Mutations in a nanobody directed at an Arcobacteraceae thioredoxin-like domain

The starting design is a 116-residue nanobody modelled against a thioredoxin-like fold domain-containing protein from Arcobacteraceae. It sits across a target loop and the neighbouring helical surface. All structures and effects of mutations described here are inferred by computation rather than measured.

Target sequence: MNDIKSNNNLKALLTNEYQVKIIDTMQNDVPSFLPFEGTVPAIFITNNDRFIGDSLKGYIPSNELMRYLIDIKKYLNENDKRTYYVF

Starting nanobody sequence: EVQLVESGGGLVQAGGSLGLSCSASGLTYGPFSMGWYRQAPGKQREFVARITRFGYTNYADTVKGRFTISRDNAKNTVYLQMNSLKPEDTAVYYCSSTDLYNERYWGQGTLVTVSS

A model of the two together, with the target as the first chain:
Amino acid sequence: MNDIKSNNNLKALLTNEYQVKIIDTMQNDVPSFLPFEGTVPAIFITNNDRFIGDSLKGYIPSNELMRYLIDIKKYLNENDKRTYYVF
Amino acid sequence: EVQLVESGGGLVQAGGSLGLSCSASGLTYGPFSMGWYRQAPGKQREFVARITRFGYTNYADTVKGRFTISRDNAKNTVYLQMNSLKPEDTAVYYCSSTDLYNERYWGQGTLVTVSS
């Protein structure tokens, strides 16, 4: 399910708060610090290059993903490097 | 100071139902993934079910369709509803949780006995 308004809000959150890296495993090496098991779609969040939180596999509605990203920020320092990996 | 406290274990007849719960406290960065493992006498501890903070679930094949995992994030509590219980489900059930950095913590275990 794709919520057009929630998708735009998700894009804004990612652009403003995260470094976004889109990984095509046919063209990129998988970073060794990510627990990627070959299943797509998959989303991983890192803080200062360390995998944190849950491995998010399969479809996730944009509004729920956005709430998750906001929630994990509560545990992190404002100046930490946050990266959103999508496979 | 991390504490995982299980409850709900006991004796139940085959075909019956039982609910387990586990409350987590003391995790500075969590809880994130929560779940259940079990260990039958003479066997290694095995995965039963897991639920992410987001609510996505995974089950061992041996329990799919019979067991349901859920969580209440406001209470830092995970639940395991066990239906259609079989004698082979007899085990000590352990609650598990990970923190933000994927360090894993364990509860003390609660015994579930399913009699034929």
């Amino acid at each position: 399910m794709n919520d057009i308004k929630s998708n735009n809000n998700l894009k804004a959150l990612l652009t403003n708060e995260y470094q976004v890296k889109i990984i095509d495993t046919m063209q990129n090496d998988v970073p060794s610090f990510l627990p990627f098991e070959g299943t797509v779609p998959a989303i991983f969040i890192t803080n200062n290059d360390r995998f944190i939180g849950d491995s998010l596999k399969g479809y996730i509605p944009s509004n729920e993903l956005m709430r998750y990203l906001i929630d994990i920020k509560k545990y992190l320092n404002e100046n930490d490097k946050r990266t959103y990996y999508v496979f | 100071e991390v504490q995982l406290v299980e409850s709900g274990g006991g004796l139940v007849q085959a075909g019956g139902s039982l609910g387990l719960s586990c409350s987590a406290s003391g995790l500075t960065y969590g809880p994130f993934s929560m779940g259940w493992y079990r260990q039958a006498p003479g066997k290694q501890r095995e995965f039963v079910a897991r639920i992410t903070r987001f609510g996505y679930t995974n089950y061992a094949d041996t329990v799919k369709g019979r067991f349901t995992i859920s969580r209440d994030n406001a209470k830092n509590t995970v639940y395991l509803q066990m239906n259609s219980l079989k004698p082979e489900d007899t085990a000590v059930y352990y609650c598990s949780s990970t923190d933000l950095y994927n360090e894993r913590y364990w509860g003390q275990g609660t015994l579930v006995t399913v009699s034929s």

Numbering is sequential along each chain, not by an antibody scheme, and residues belong to the nanobody unless marked as the target's. In CDR1, Phe32 rests on target Gly53, Ile72 and Tyr75. In CDR2, Thr52 and Arg53 meet target Asp54, and Arg53 also forms a salt bridge with target Asp71 and a hydrogen bond with target Tyr75. Phe54 and Tyr56 lie against target Ile60. In CDR3, Leu100, Tyr101 and Asn102 follow the target loop from Arg50 to Gly53. Each candidate is compared with its parent, the best design up to that point.

1. With Gly30→Glu, the binder may well bind less avidly, according to the prediction. Gly30 in CDR1 only grazes target Tyr75, and the mutant has no reliable modelled placement. The new side chain may crowd this edge or restrict a backbone that needs glycine's flexibility.

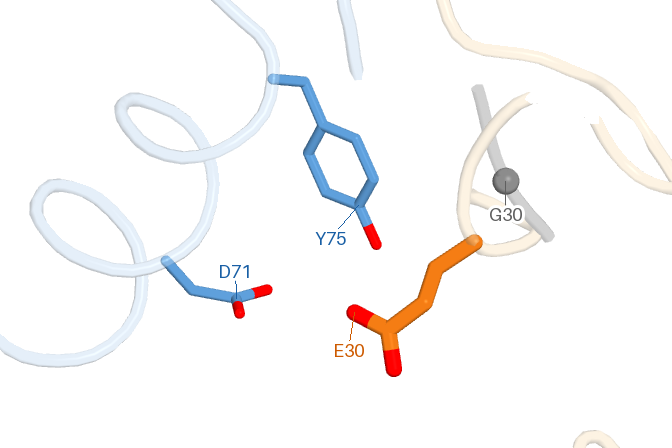
Gly30→Glu overlaid on the parent's pose near target Asp71 and Tyr75, with the old side chain gray, the new one orange and target residues blue, as in all close-ups. Throughout, dashed lines are the polar contacts of just the one model drawn; a bond that most other predictions lack is treated as absent in the text.

2. For Tyr29→Leu + Phe32→Tyr, predicted binding moves downward. In the parent, Tyr29 brushes target Tyr75, while Phe32 lies against target Gly53, Ile72 and Tyr75. The mutant's position is uncertain. An added hydroxyl might suit that largely nonpolar site poorly, but the two CDR1 mutations cannot be separated.

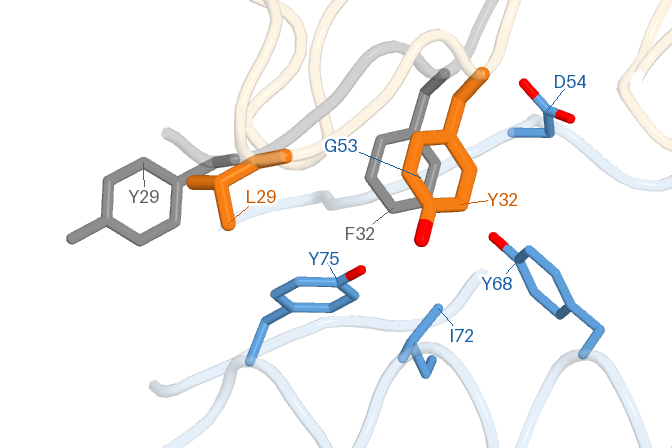
Tyr29→Leu + Phe32→Tyr, with target Gly53, Tyr68, Ile72 and Tyr75.

3. Computed against the parent, Phe54→Trp + Leu100→Val is negative for binding. Phe54 covers target Ile60, Glu64 and Tyr68, and Leu100 touches target Ile52 while its backbone hydrogen-bonds to that of target Gly53. No dependable pose emerges for the mutant. Either the larger ring or the shorter aliphatic side chain could be responsible.

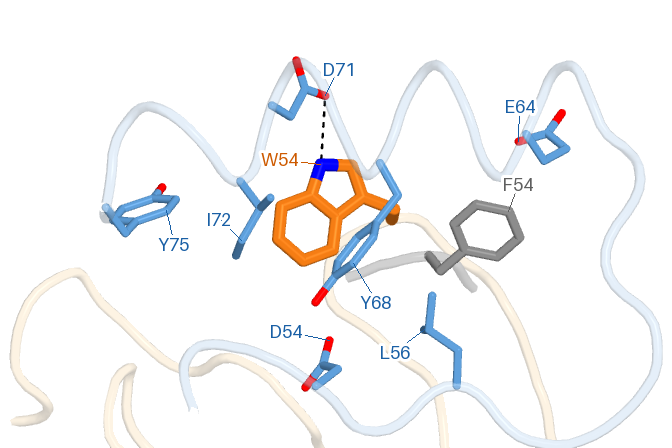
Phe54→Trp, with target Leu56, Glu64 and Tyr68.

4. With Asn58→Asp, the binder is expected to bind much as before. Neither residue at this CDR2 position makes lasting contact with the target, which probably explains why the charge is tolerated. Elsewhere, Phe54 reaches target Leu56 and Asn102 hydrogen-bonds to the backbone of target Phe51, without a clear benefit. The parent is retained.

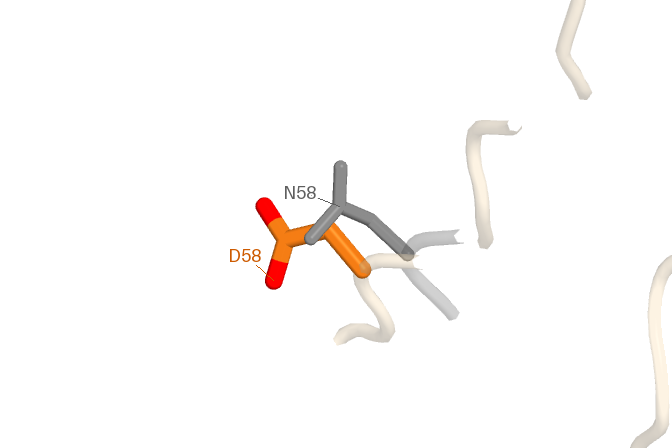
Asn58→Asp, with no target residue close enough to be drawn.

5. For Ser33→Asn + Asn102→Ile, predicted binding falls steeply. Ser33 lightly touches target Asp54 and Asn102 rests on target Phe51, so both mutations alter residues facing the target loop. The mutant cannot be placed with confidence, and the loss cannot be assigned to either change.

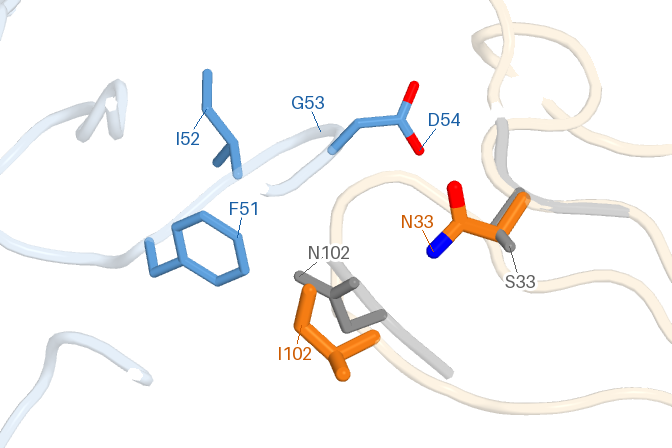
Ser33→Asn + Asn102→Ile overlaid on the parent's pose, with target Phe51 through Asp54.

6. The computed outcome of Thr52→Asn is flat for binding. Asparagine keeps threonine's contact with target Asp54 and adds a hydrogen bond to the backbone of target Ser55, while Phe54 gains target Leu56. However, Arg53 loses its hydrogen bond and packing with target Tyr75. The changes may offset each other, and Thr52 stays.

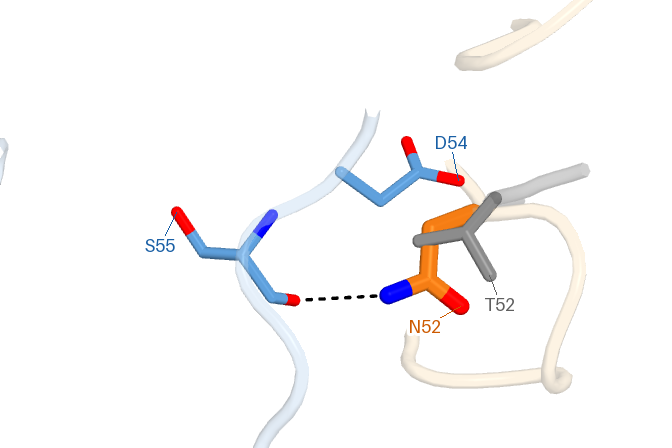
Thr52→Asn, with target Asp54 and Ser55.

7. With Leu100→Tyr, the binder is predicted to bind less avidly. Leucine sits against target Ile52 beside the backbone hydrogen bond to target Gly53, whereas the tyrosine mutant has no well-defined pose. A long, rigid ring with a polar tip may fit this CDR3 site poorly.

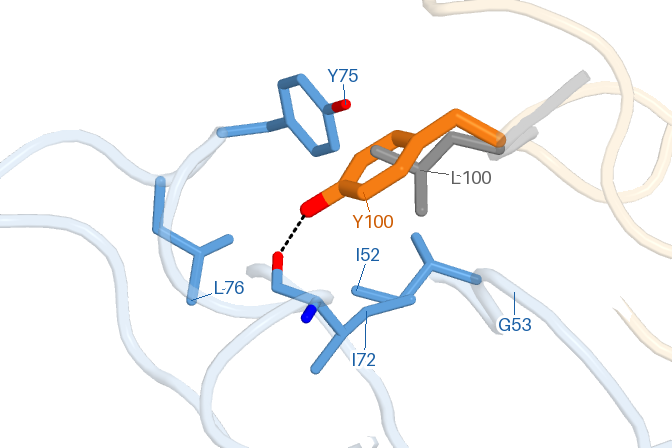
Leu100→Tyr, with target Ile52, Gly53, Ile72, Tyr75 and Leu76.

8. For Phe32→Arg, the predicted direction of binding is downward. The mutation replaces the ring lying on target Gly53, Ile72 and Tyr75 with a flexible, charged side chain, and the modelled placement becomes unreliable. Lost hydrophobic packing and the cost of burying a charge are plausible causes.

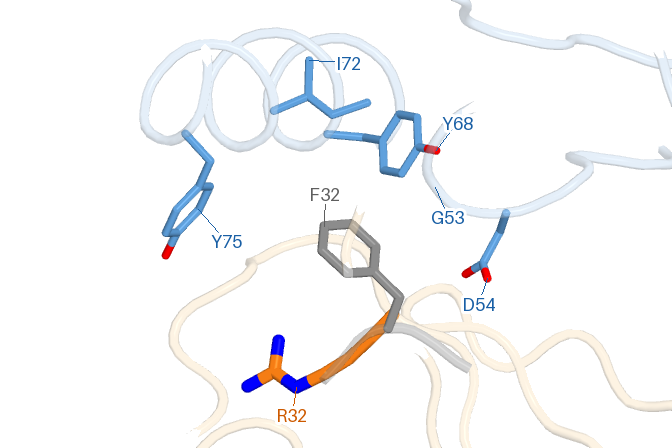
Phe32→Arg, with target Gly53, Asp54, Tyr68, Ile72 and Tyr75.

9. Gly30→Leu is computed to be negative for binding. As with glutamate, glycine's marginal contact with target Tyr75 gives way to an uncertain pose. Since both a charged and a nonpolar replacement lose, space or backbone shape is a likelier constraint than charge.

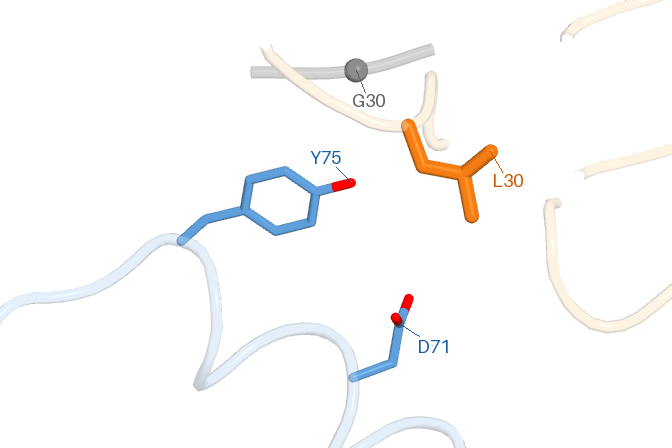
Gly30→Leu overlaid on the parent's pose, with target Asp71 and Tyr75.

10. With Ser33→Tyr, the modelled binder may well bind less avidly. The small serine just reaches target Asp54, and the mutant settles into no trustworthy arrangement. There may be little room beside the target loop, which would also fit the loss seen with the pair containing Asn33.

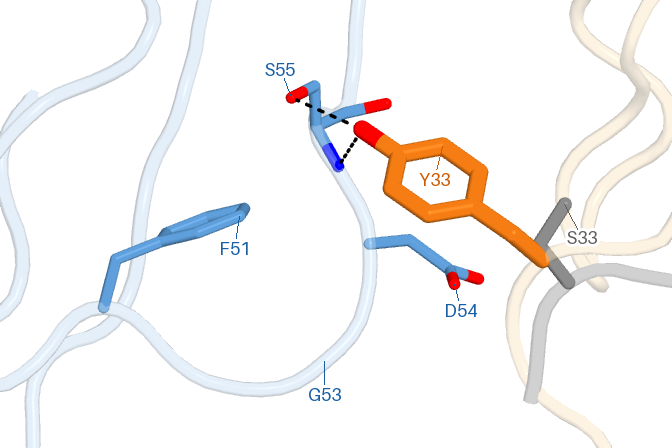
Ser33→Tyr, with target Phe51, Gly53, Asp54 and Ser55.

11. For Leu100→Asn, predicted binding declines. Asparagine is close to leucine in size, but its polar amide is a poor substitute for a hydrocarbon against target Ile52. The mutant's pose is unresolved, although the result suggests that this position needs hydrophobicity as well as a suitable shape.

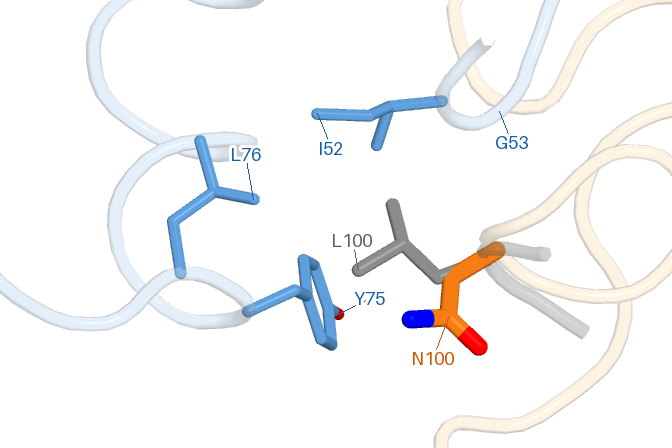
Leu100→Asn, with target Ile52, Gly53, Tyr75 and Leu76.

12. Computed against the parent, Phe54→Ile is positive for binding. Isoleucine keeps the contacts with target Ile60 and Tyr68 and exchanges target Glu64 for target Leu56. Phe32 also gains contact with target Asp54. A compact aliphatic side chain appears to suit this hydrophobic patch better than the ring does, and this candidate becomes the parent.

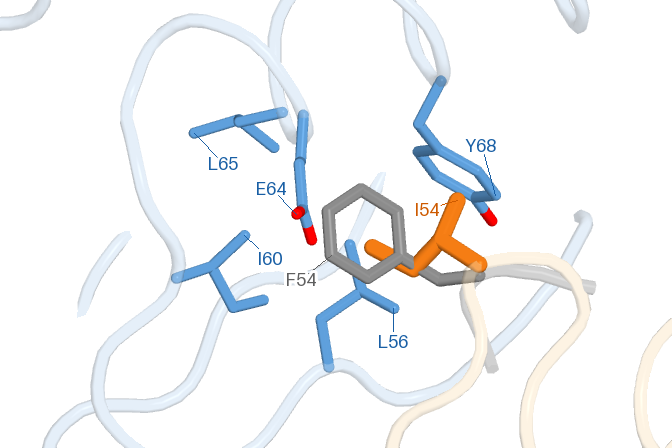
Phe54→Ile, with target Leu56, Ile60, Glu64 and Tyr68.

13. With Leu100→Ile, the binder is expected to bind less avidly. In this parent, Leu100 touches both target Ile52 and Ile72. Isoleucine preserves the backbone hydrogen bond to target Gly53 but trades those contacts for target Tyr75. Branching nearer the backbone seems to reduce the fit in this background.

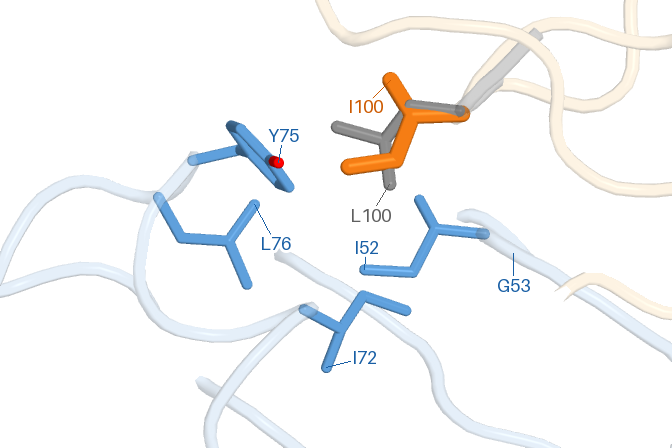
Leu100→Ile, with target Ile52, Gly53, Ile72, Tyr75 and Leu76.

14. For Ile54→His + Leu100→His, the predicted trend in binding is downward. His54 retains only target Tyr68, and His100 only the backbone bond to target Gly53. Phe32 loses target Ile72, and Arg53 loses its salt bridge with target Asp71. New hydrogen bonds form from the nanobody's Arg50 to the backbone of target Ser55, and from Tyr56 to that of target Lys57 and Tyr59. They apparently do not compensate, though neither histidine can be blamed alone.

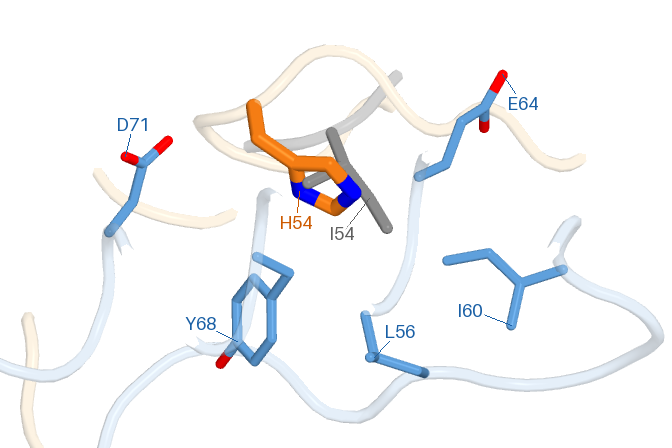
Ile54→His, with target Leu56, Ile60, Glu64 and Tyr68.

15. The computed outcome of Ile54→Leu + Arg104→Glu is positive for binding. Leu54 keeps target Tyr68 but loses target Leu56 and Ile60, and position 104 in CDR3 makes no persistent contact with either side chain. Ser33 gains a hydrogen bond to target Asp54. That bond or the altered charge may help, but the contacts do not clearly explain the gain. Both mutations are carried forward, with neither credited separately.

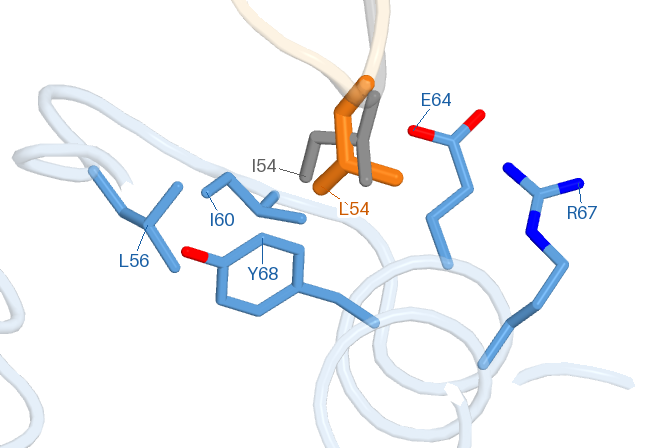
Ile54→Leu, with target Leu56, Ile60, Glu64 and Tyr68.

16. With Leu100→Ile in the new parent, the binder is predicted to bind about as before. This time isoleucine keeps leucine's contacts with target Ile52, Ile72 and Tyr75 and the backbone bond to target Gly53, and adds target Leu76. Leu54 gains target Ile60, while Arg53 approaches the like-charged target Lys74. The preserved packing may explain why the mutation is tolerated here but not in candidate 13. Leu100 is retained.

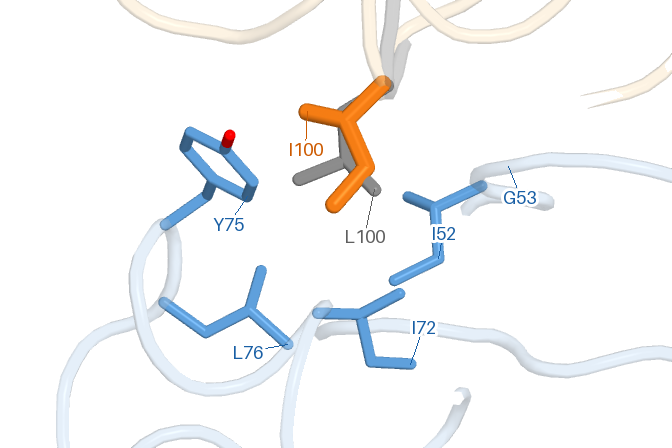
Leu100→Ile, with target Ile52, Gly53, Ile72, Tyr75 and Leu76.

17. For Tyr56→Arg, predicted binding shows no clear shift. In the parent, this CDR2 tyrosine rests on target Ile60 and hydrogen-bonds to target Glu64. Arginine instead bonds to the backbone of target Lys57 and Tyr59, while Leu54 picks up target Ile60. The exchange appears roughly even, and Tyr56 stays.

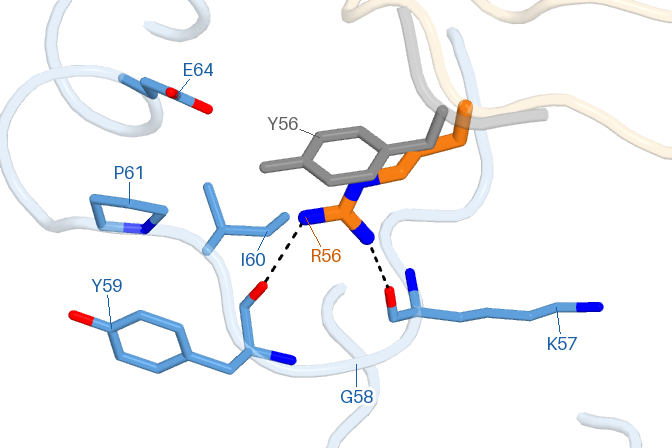
Tyr56→Arg, with target Lys57, Tyr59, Ile60 and Glu64.

18. Computed against the parent, Pro31→Ile is positive for binding. Neither side chain contacts the target consistently, so the effect is probably indirect, perhaps through freeing the CDR1 backbone from proline's ring. Arg53 gains target Tyr68, Leu54 gains target Ile60, and Tyr56 gains target Lys57. Meanwhile, Tyr29 and Phe32 leave target Tyr75, and Arg53 loses its hydrogen bond to it. This candidate becomes the parent.

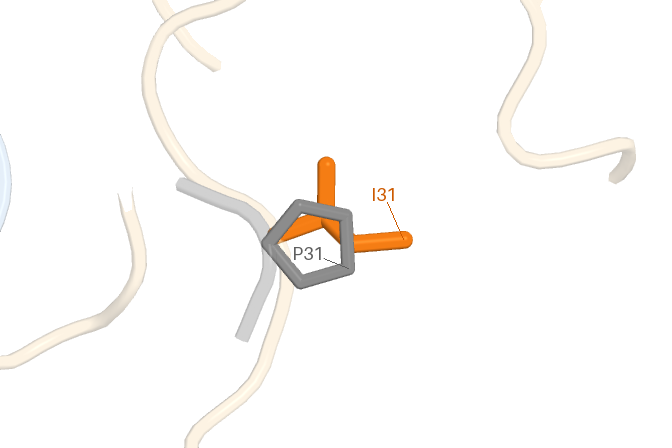
Pro31→Ile, with no target residue close enough to be drawn.

19. With Phe32→Arg in this parent, the binder is expected to bind far less avidly. Phe32 now spans target Gly53, Asp54, Tyr68 and Ile72, and the arginine mutant again lacks a credible pose. Even with an acidic target residue nearby, a positive charge seems unable to replace the ring's packing.

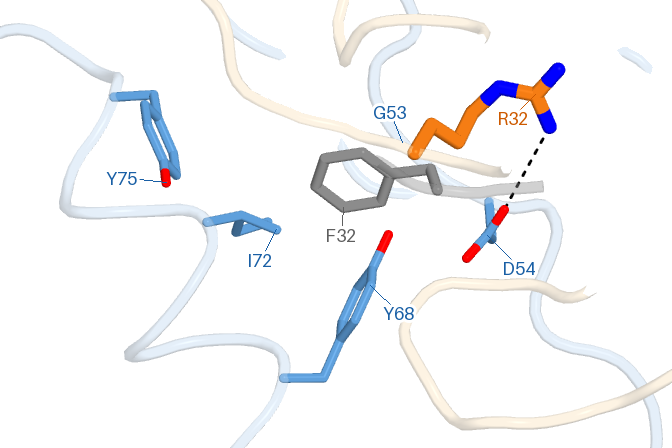
Phe32→Arg, with target Gly53, Asp54, Tyr68, Ile72 and Tyr75.

The best design overall is candidate 18, which differs from the start by Pro31→Ile + Phe54→Leu + Arg104→Glu. Its predicted binding is far better than that of the starting design, although confidence in the modelled interface is only moderate.

Final nanobody sequence: EVQLVESGGGLVQAGGSLGLSCSASGLTYGIFSMGWYRQAPGKQREFVARITRLGYTNYADTVKGRFTISRDNAKNTVYLQMNSLKPEDTAVYYCSSTDLYNEEYWGQGTLVTVSS

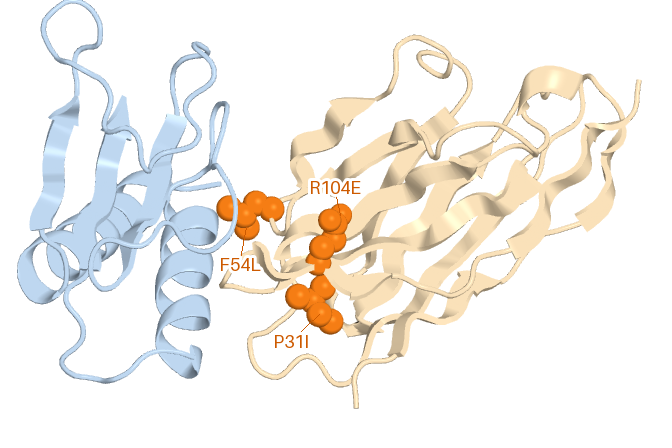
The final complex, with the target pale blue, the nanobody pale orange and side chains that differ from the start shown as orange spheres.

For this target, the predictions favor hydrophobic side chains across the loop and helix, with polar contacts alongside. Position 32 does best as phenylalanine, against target Gly53, Asp54, Tyr68 and Ile72. Position 100 favors leucine, which covers target Ile52, Ile72, Tyr75 and Leu76 while its backbone bonds to target Gly53; isoleucine matches it in only one background. Position 54 favors isoleucine or leucine against target Ile60 and Tyr68. In the final model, Ser33 and the Arg53 backbone hydrogen-bond to target Asp54, Arg53 pairs with target Asp71, and Tyr101 and Asn102 follow target Arg50 to Ile52. Positions 52, 56 and 58 tolerate the polar replacements tried, and isoleucine is preferred to proline at 31 despite making no steady contact.

The predictions argue against replacing Gly30 with a larger residue, placing arginine at 32, adding a bulky ring at 33, or putting tyrosine or a polar side chain at 100. They also give no support for trading hydrophobic packing for extra hydrogen bonds.